Q: The target is the bacterial type IV pilus biogenesis protein PilZ: MIDLVVNFDTLHQLYRAYMPFIQPAGLFIATSESHYLGQELTIAYQLPGSVNKHEFQGMVVWINPLGASGGRPAGIGIKILSDAELHKQHIETLLARELASGDLTCTM

The starting nanobody, numbered sequentially, is: QLQLVESGGGLVQAGGSMRLSCAASRNSFFPLIGWHRQAPGKQRELVAKILGSATYYADSVKGRFTISRDNTKNTVYLQMNSLKVEDTAVYYCAAEGWFSGQWYWGQGTQVTVSS

Folding the sequences together gives this model.
Amino acid sequence: MIDLVVNFDTLHQLYRAYMPFIQPAGLFIATSESHYLGQELTIAYQLPGSVNKHEFQGMVVWINPLGASGGRPAGIGIKILSDAELHKQHIETLLARELASGDLTCTM
Amino acid sequence: QLQLVESGGGLVQAGGSMRLSCAASRNSFFPLIGWHRQAPGKQRELVAKILGSATYYADSVKGRFTISRDNTKNTVYLQMNSLKVEDTAVYYCAAEGWFSGQWYWGQGTQVTVSS
């Protein structure tokens, strides 16, 4: 059973969602649904330019409530529990293609 | 106020090594951190970036410079080996705050490579 589905249409969307500072890796998922810290979820996601679907078991480790300041929508930060290095590699391989920009604001 | 603080610059002989550090003045999360440099009379140029485990280097420094991140200290380093006179510049770190979405720049640290 998939609890949340997120489709990343652009590398910018993926970059904004990616939380490499969560160990071993994390994703921010915009949602208005209520969640609680420590809640375990099955997450499905799709990367930009790919029809392949990826799935992981995750845990809510951060909540951005509705109306919070800071330029982020309501949503949750999810720590990746299953196959985290694989998902990290998938995400970072795509984002690395944009690191060659001379402008830090170009992709991210 | 959140600030990025560079340290480790100074005077070094050509062929020598130096390590720069970049730390945030407060606990903050930066997904992407980079080093730029500006030599006298030149435009600021990207030197290296790190995002998670993924790294990028400008061609002029590839093989000589290494960017790394200490997750326990929330600090990013630039190890500079085999330094050349043309590496003389002010080195800046820059990062996008994950929560704010704003870009932050340090005030820079001078690296001078003497022949």

A: All structures and outcomes here come from computation, not experiment.

Q: With tyrosine in place of the binder's Gly101, in CDR3, does the nanobody hold the target more tightly?

A: The prediction says yes. Glycine only grazes the target's Arg16, whereas tyrosine lies against both Arg16 and Arg72. Aromatic rings pair well with arginine's flat, charged end, which may explain the gain, although binder Ser53 loses its hydrogen bond to target Lys88. This variant becomes the working design.

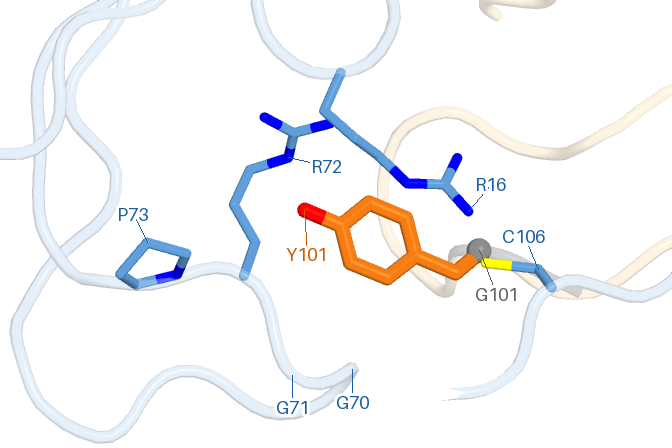
Tyrosine (orange) replaces Gly101 (gray), with target residues including Arg16 and Arg72 in blue. These views use one predicted model apiece and draw its polar contacts as dashes; the text follows the consensus of the predictions, so the two can differ.

Q: How does methionine in place of Phe29, in CDR1, affect recognition of the target?

A: Predicted recognition is essentially the same. Either side chain rests against the target's Phe21, suggesting that a flexible hydrophobic group can stand in for the ring. The working design keeps phenylalanine.

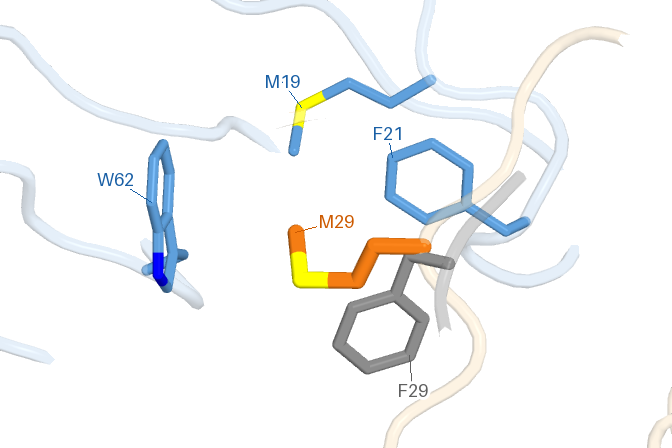
Methionine replaces Phe29, shown with target Met19, Phe21 and Trp62.

Q: Any binding penalty from isoleucine in place of Leu51, in CDR2?

A: Yes, a predicted penalty. Both isomers touch the target's Tyr15, Tyr18, Leu95 and Leu99, so their own contacts do not explain it. Isoleucine branches closer to the backbone and may fit this hydrophobic patch less comfortably. Leucine stays.

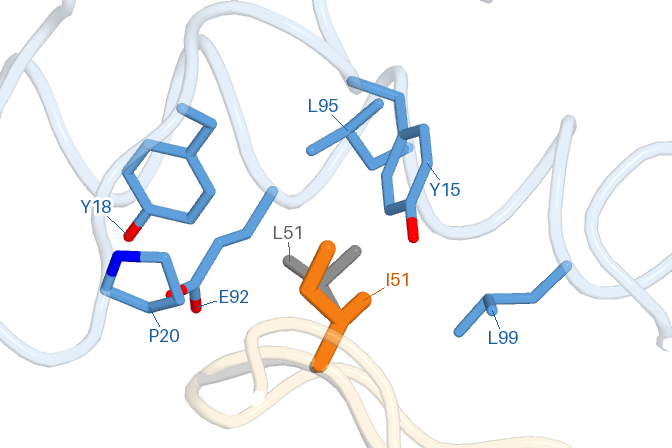
Isoleucine replaces Leu51, shown with target Tyr15, Tyr18, Leu95 and Leu99.

Q: Is the variant with valine in place of the binder's Tyr101 worse at binding than the working design?

A: Yes, it is predicted to be worse. Valine reaches the target's Arg16 but not Arg72, and binder Glu96 loses its salt bridge to Arg16. Binder Trp98 gains hydrogen bonds to the target backbone, but these apparently cannot make up for a ring spanning both arginines.

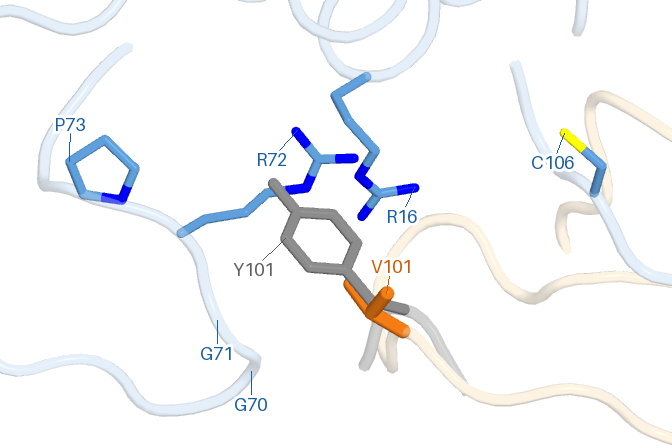
Valine replaces Tyr101, shown with target Arg16 and Arg72.

Q: Does histidine in place of Trp103, in CDR3, tighten the grip?

A: Seemingly not; the modelled grip stays similar. Tryptophan lies against the target's Thr105 and Cys106, while histidine touches Cys106 and Thr107 and hydrogen-bonds to the Cys106 backbone. The polar contact may offset the smaller ring. Tryptophan is retained.

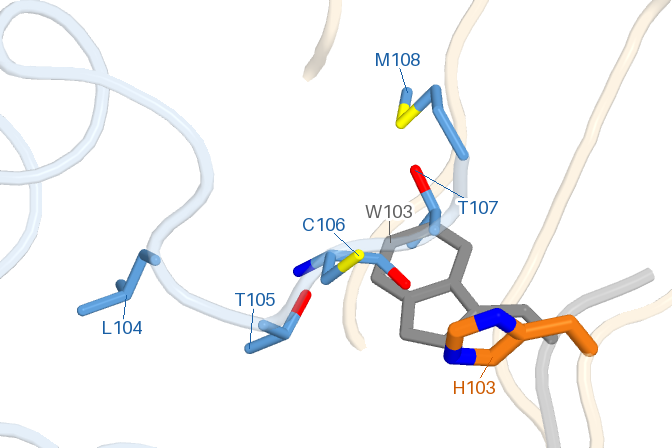
Histidine replaces Trp103, shown with the target stretch from Leu104 to Met108.

Q: Could you help me understand what tryptophan in place of the binder's Tyr101 does to recognition?

A: It looks essentially unchanged in the prediction. Tryptophan meets the target's Arg16 and Arg72 as tyrosine does, and binder Ser53 regains its bond to target Lys88. A ring reaching both arginines seems sufficient, with no reward for extra size. Tyrosine stays.

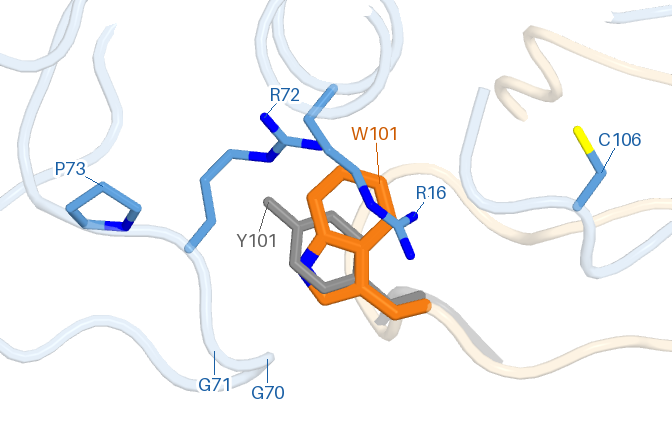
Tryptophan replaces Tyr101, shown with target Arg16 and Arg72.

Q: Is there a penalty for alanine in place of Trp98, in CDR3?

A: Yes, computed binding weakens. Tryptophan nestles among the target's Arg16, Ala17, Tyr18, Met19, Phe21, Phe28, Trp62 and Arg72. Alanine keeps only the Phe21 contact and the backbone hydrogen bond to Arg72, probably leaving a largely hydrophobic pocket underfilled.

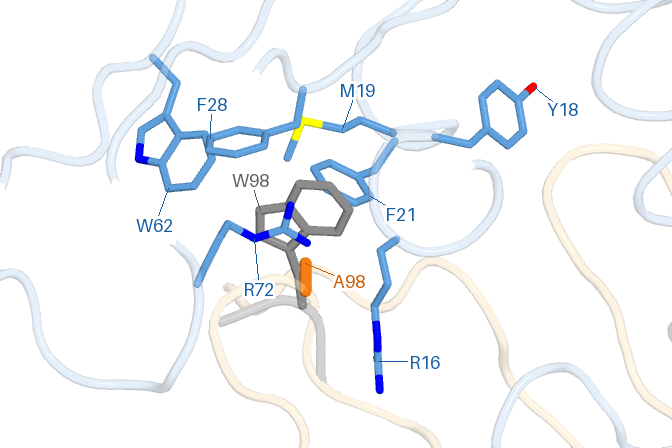
Alanine replaces Trp98, shown with target Met19, Phe21, Phe28, Trp62 and Arg72.

Q: Does tyrosine in place of the binder's Leu51 make binding worse than in the working design?

A: Yes, far worse by prediction. Leucine sits among the target's Tyr15, Tyr18, Leu95 and Leu99, but the variant cannot be placed reliably, so its contacts are unknown. Together with the isoleucine round, this suggests a site sensitive to both shape and size.

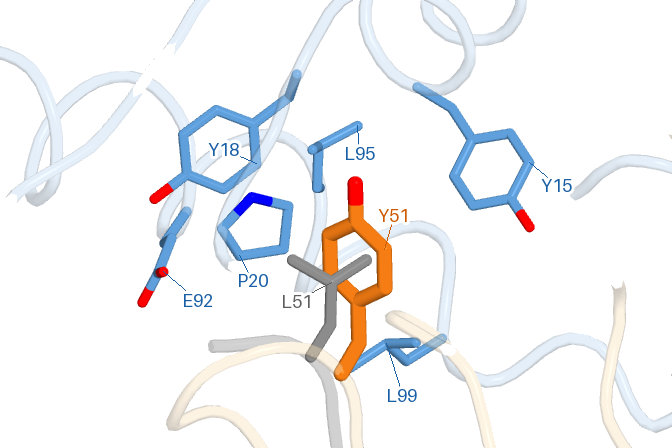
Tyrosine replaces Leu51, shown with target Tyr15, Tyr18, Leu95 and Leu99.

Q: Does the nanobody hold on more tightly with tryptophan in place of Lys49, in CDR2?

A: Seemingly not; its predicted grip loosens. Lysine lies along the target's Leu99 and hydrogen-bonds to the backbone of Leu99 and Ser101. Tryptophan touches Ala96 and Leu99 but makes neither bond, and binder Leu51 loses contact with target Tyr15 and Leu99. Both the missing bonds and the added bulk may matter.

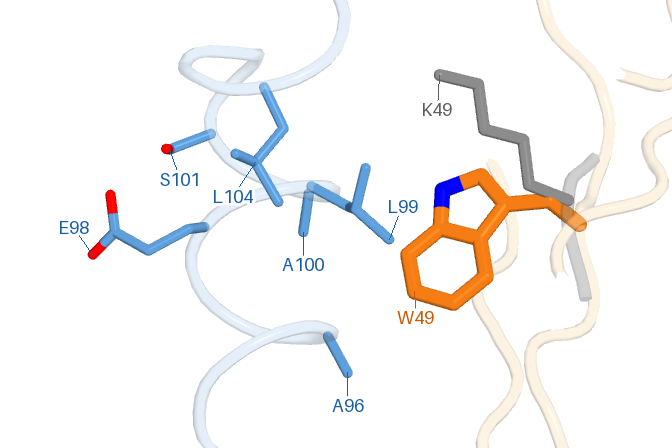
Tryptophan replaces Lys49, shown with target Ala96, Leu99 and Ser101.

Q: What happens to recognition with tryptophan in place of Gln102, in CDR3?

A: Predicted recognition suffers greatly. Glutamine has no consistent contact with the target, and the variant yields no trustworthy bound arrangement, so contacts offer no explanation. The bulky ring might disturb the shape of CDR3.

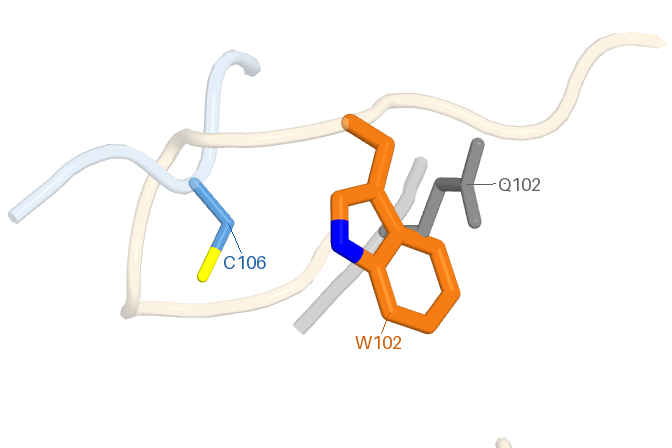
Tryptophan replaces Gln102, overlaid on the earlier design's pose and shown with target Cys106.

Q: Any binding penalty from phenylalanine in place of the binder's Trp98?

A: None; it is a predicted bonus. Phenylalanine gives up the target's Tyr18 and Trp62 but still meets Arg16, Ala17, Met19, Phe21, Phe28 and Arg72, keeping the backbone hydrogen bond. Binder Phe29 now reaches target Trp62, and binder Phe99 reaches target Arg72. The smaller ring may let its neighbours settle closer while filling space that alanine cannot. It joins the working design.

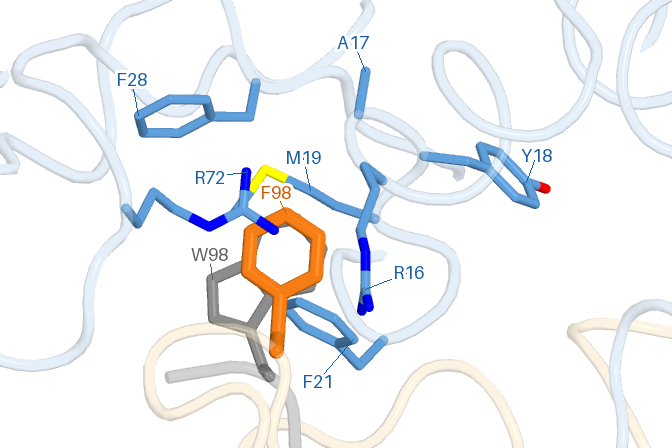
Phenylalanine replaces Trp98, shown with target Arg16, Met19, Phe21, Phe28 and Arg72.

Q: On this background, is methionine in place of the binder's Phe29 worse than the working design?

A: No, the two are computed to be equivalent. Both residues touch the target's Phe21 and Trp62, again suggesting that hydrophobic contact matters more here than aromaticity. Phenylalanine remains.

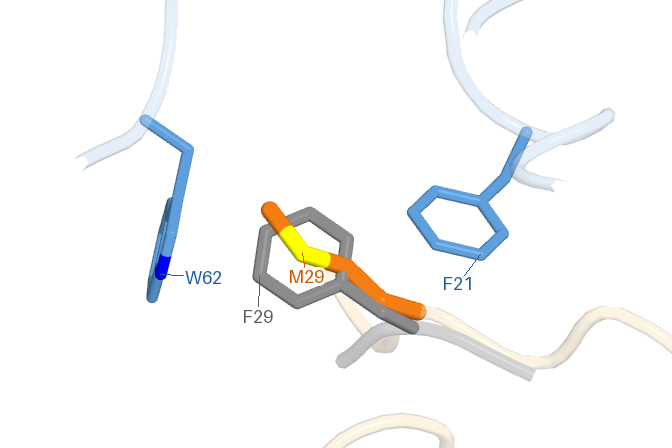
Methionine replaces Phe29, shown with target Phe21 and Trp62.

Q: Does valine in place of the binder's Lys49 give a firmer hold?

A: Seemingly not; the modelled hold loosens. Valine touches the target's Leu99 and Thr105, but its side chain cannot supply lysine's hydrogen bond to the Leu99 backbone. Binder Phe29 also loses target Trp62. Since small and large replacements both fall short, bulk alone is an unlikely explanation.

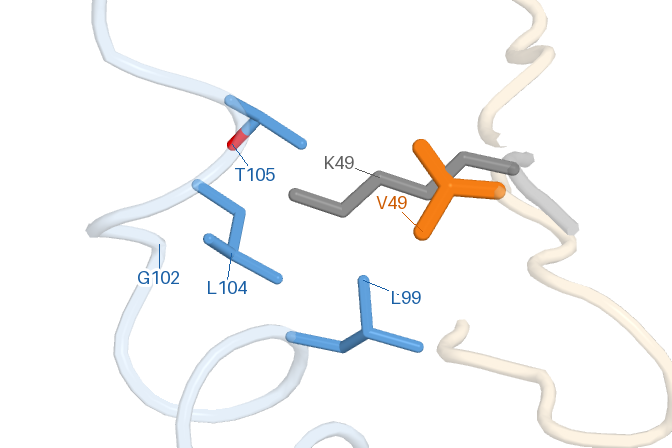
Valine replaces Lys49, shown with target Leu99, Leu104 and Thr105.

Q: I wonder how tyrosine in place of Phe99, in CDR3, affects recognition.

A: Recognition is predicted to suffer. Phenylalanine contacts the target's Phe28, Trp62, Asn64 and Arg72, while tyrosine retains only Trp62. Other contacts shift too, with binder Phe98 trading target Arg16 for Trp62. The added hydroxyl may be hard to accommodate, pushing the ring out of position.

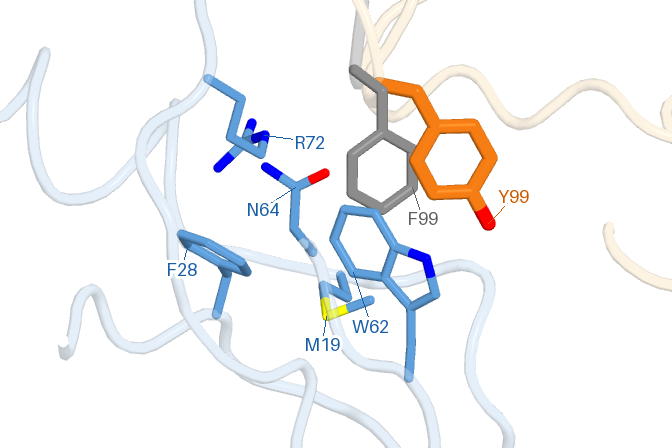
Tyrosine replaces Phe99, shown with target Phe28, Trp62, Asn64 and Arg72.

Q: Does serine in place of the binder's Lys49 carry a penalty?

A: Yes, a computed penalty. Serine only brushes the target's Leu99 and lacks lysine's bond to its backbone. Alongside tryptophan and valine, this suggests that the position needs a hydrogen-bond donor on a long, flexible stem. Lysine stays.

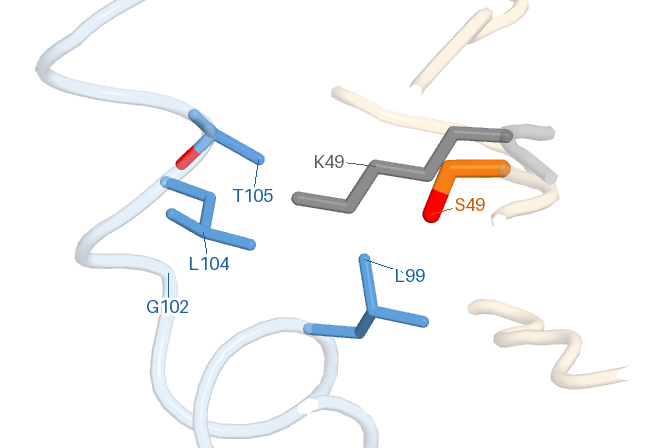
Serine replaces Lys49, shown with target Leu99, Gly102 and Leu104.

Q: Is phenylalanine in place of Tyr56, in CDR2, worse for binding?

A: No, predicted binding matches the working design. Either ring rests on the target's Leu99 and Ala100, so the hydroxyl appears dispensable. Tyrosine is kept.

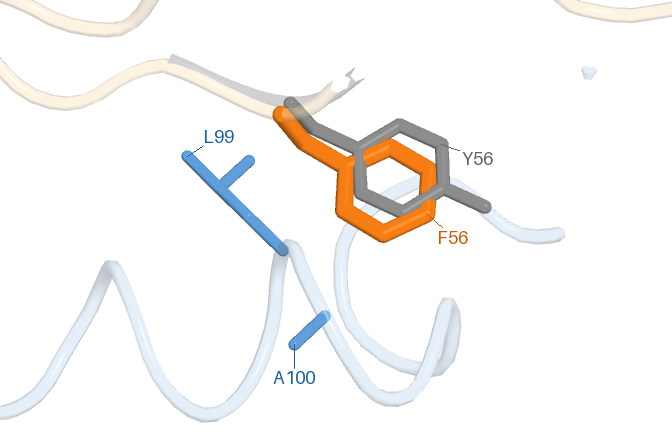
Phenylalanine replaces Tyr56, shown with target Leu99 and Ala100.

Q: With serine in place of Pro31, in CDR1, does the nanobody grip more tightly?

A: Seemingly yes, according to the prediction. Proline touches the target's Tyr15, Pro20 and Phe21. Serine keeps only Tyr15, and binder Leu51 loses target Leu99, but the backbone of binder Leu32 gains a hydrogen bond to Tyr15. Removing proline's rigid ring may free the loop to make that bond. The substitution is carried forward.

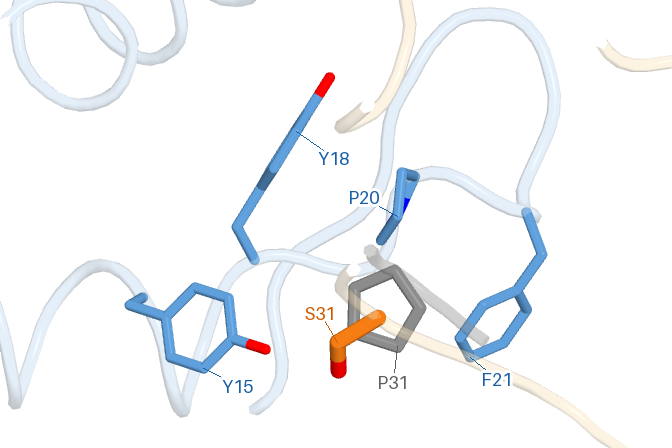
Serine replaces Pro31, shown with target Tyr15, Pro20 and Phe21.

Q: Which design ranks highest overall?

A: The one combining Ser31, Phe98 and Tyr101, which is predicted to bind far better than the start and has a confidently modelled interface: QLQLVESGGGLVQAGGSMRLSCAASRNSFFSLIGWHRQAPGKQRELVAKILGSATYYADSVKGRFTISRDNTKNTVYLQMNSLKVEDTAVYYCAAEGFFSYQWYWGQGTQVTVSS

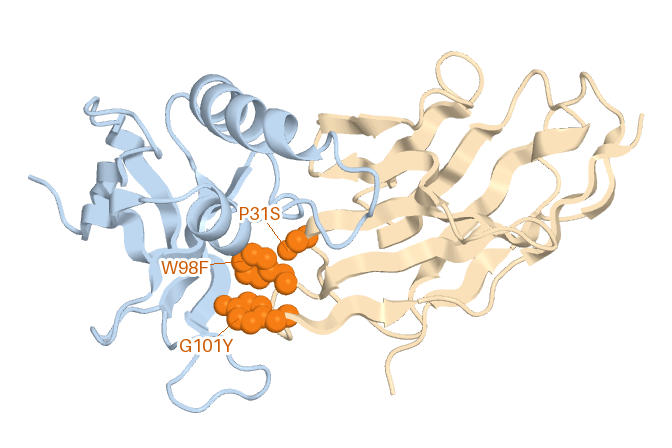
The whole final complex, with the target pale blue, the binder pale orange and the side chains that differ from the start as orange spheres.

Q: What does this target want from a binder?

A: The predictions favor an aromatic CDR3. Binder position 98 does best with phenylalanine, against the target's Met19, Phe21 and Phe28. Position 99 prefers phenylalanine beside target Trp62, and position 101 takes tyrosine or tryptophan across target Arg16 and Arg72. Binder Glu96 bonds to target Tyr15 and Arg16, though no round tests it.

Elsewhere in the binder, they favor lysine at 49 to reach the target backbone, leucine at 51 for the hydrophobic patch, and serine over proline at 31. There is room for methionine at 29, phenylalanine at 56 or histidine at 103. They weigh against shrinking 98 to alanine, dropping the ring at 101, adding a hydroxyl at 99, replacing Lys49, reshaping or enlarging Leu51, and putting tryptophan at 102.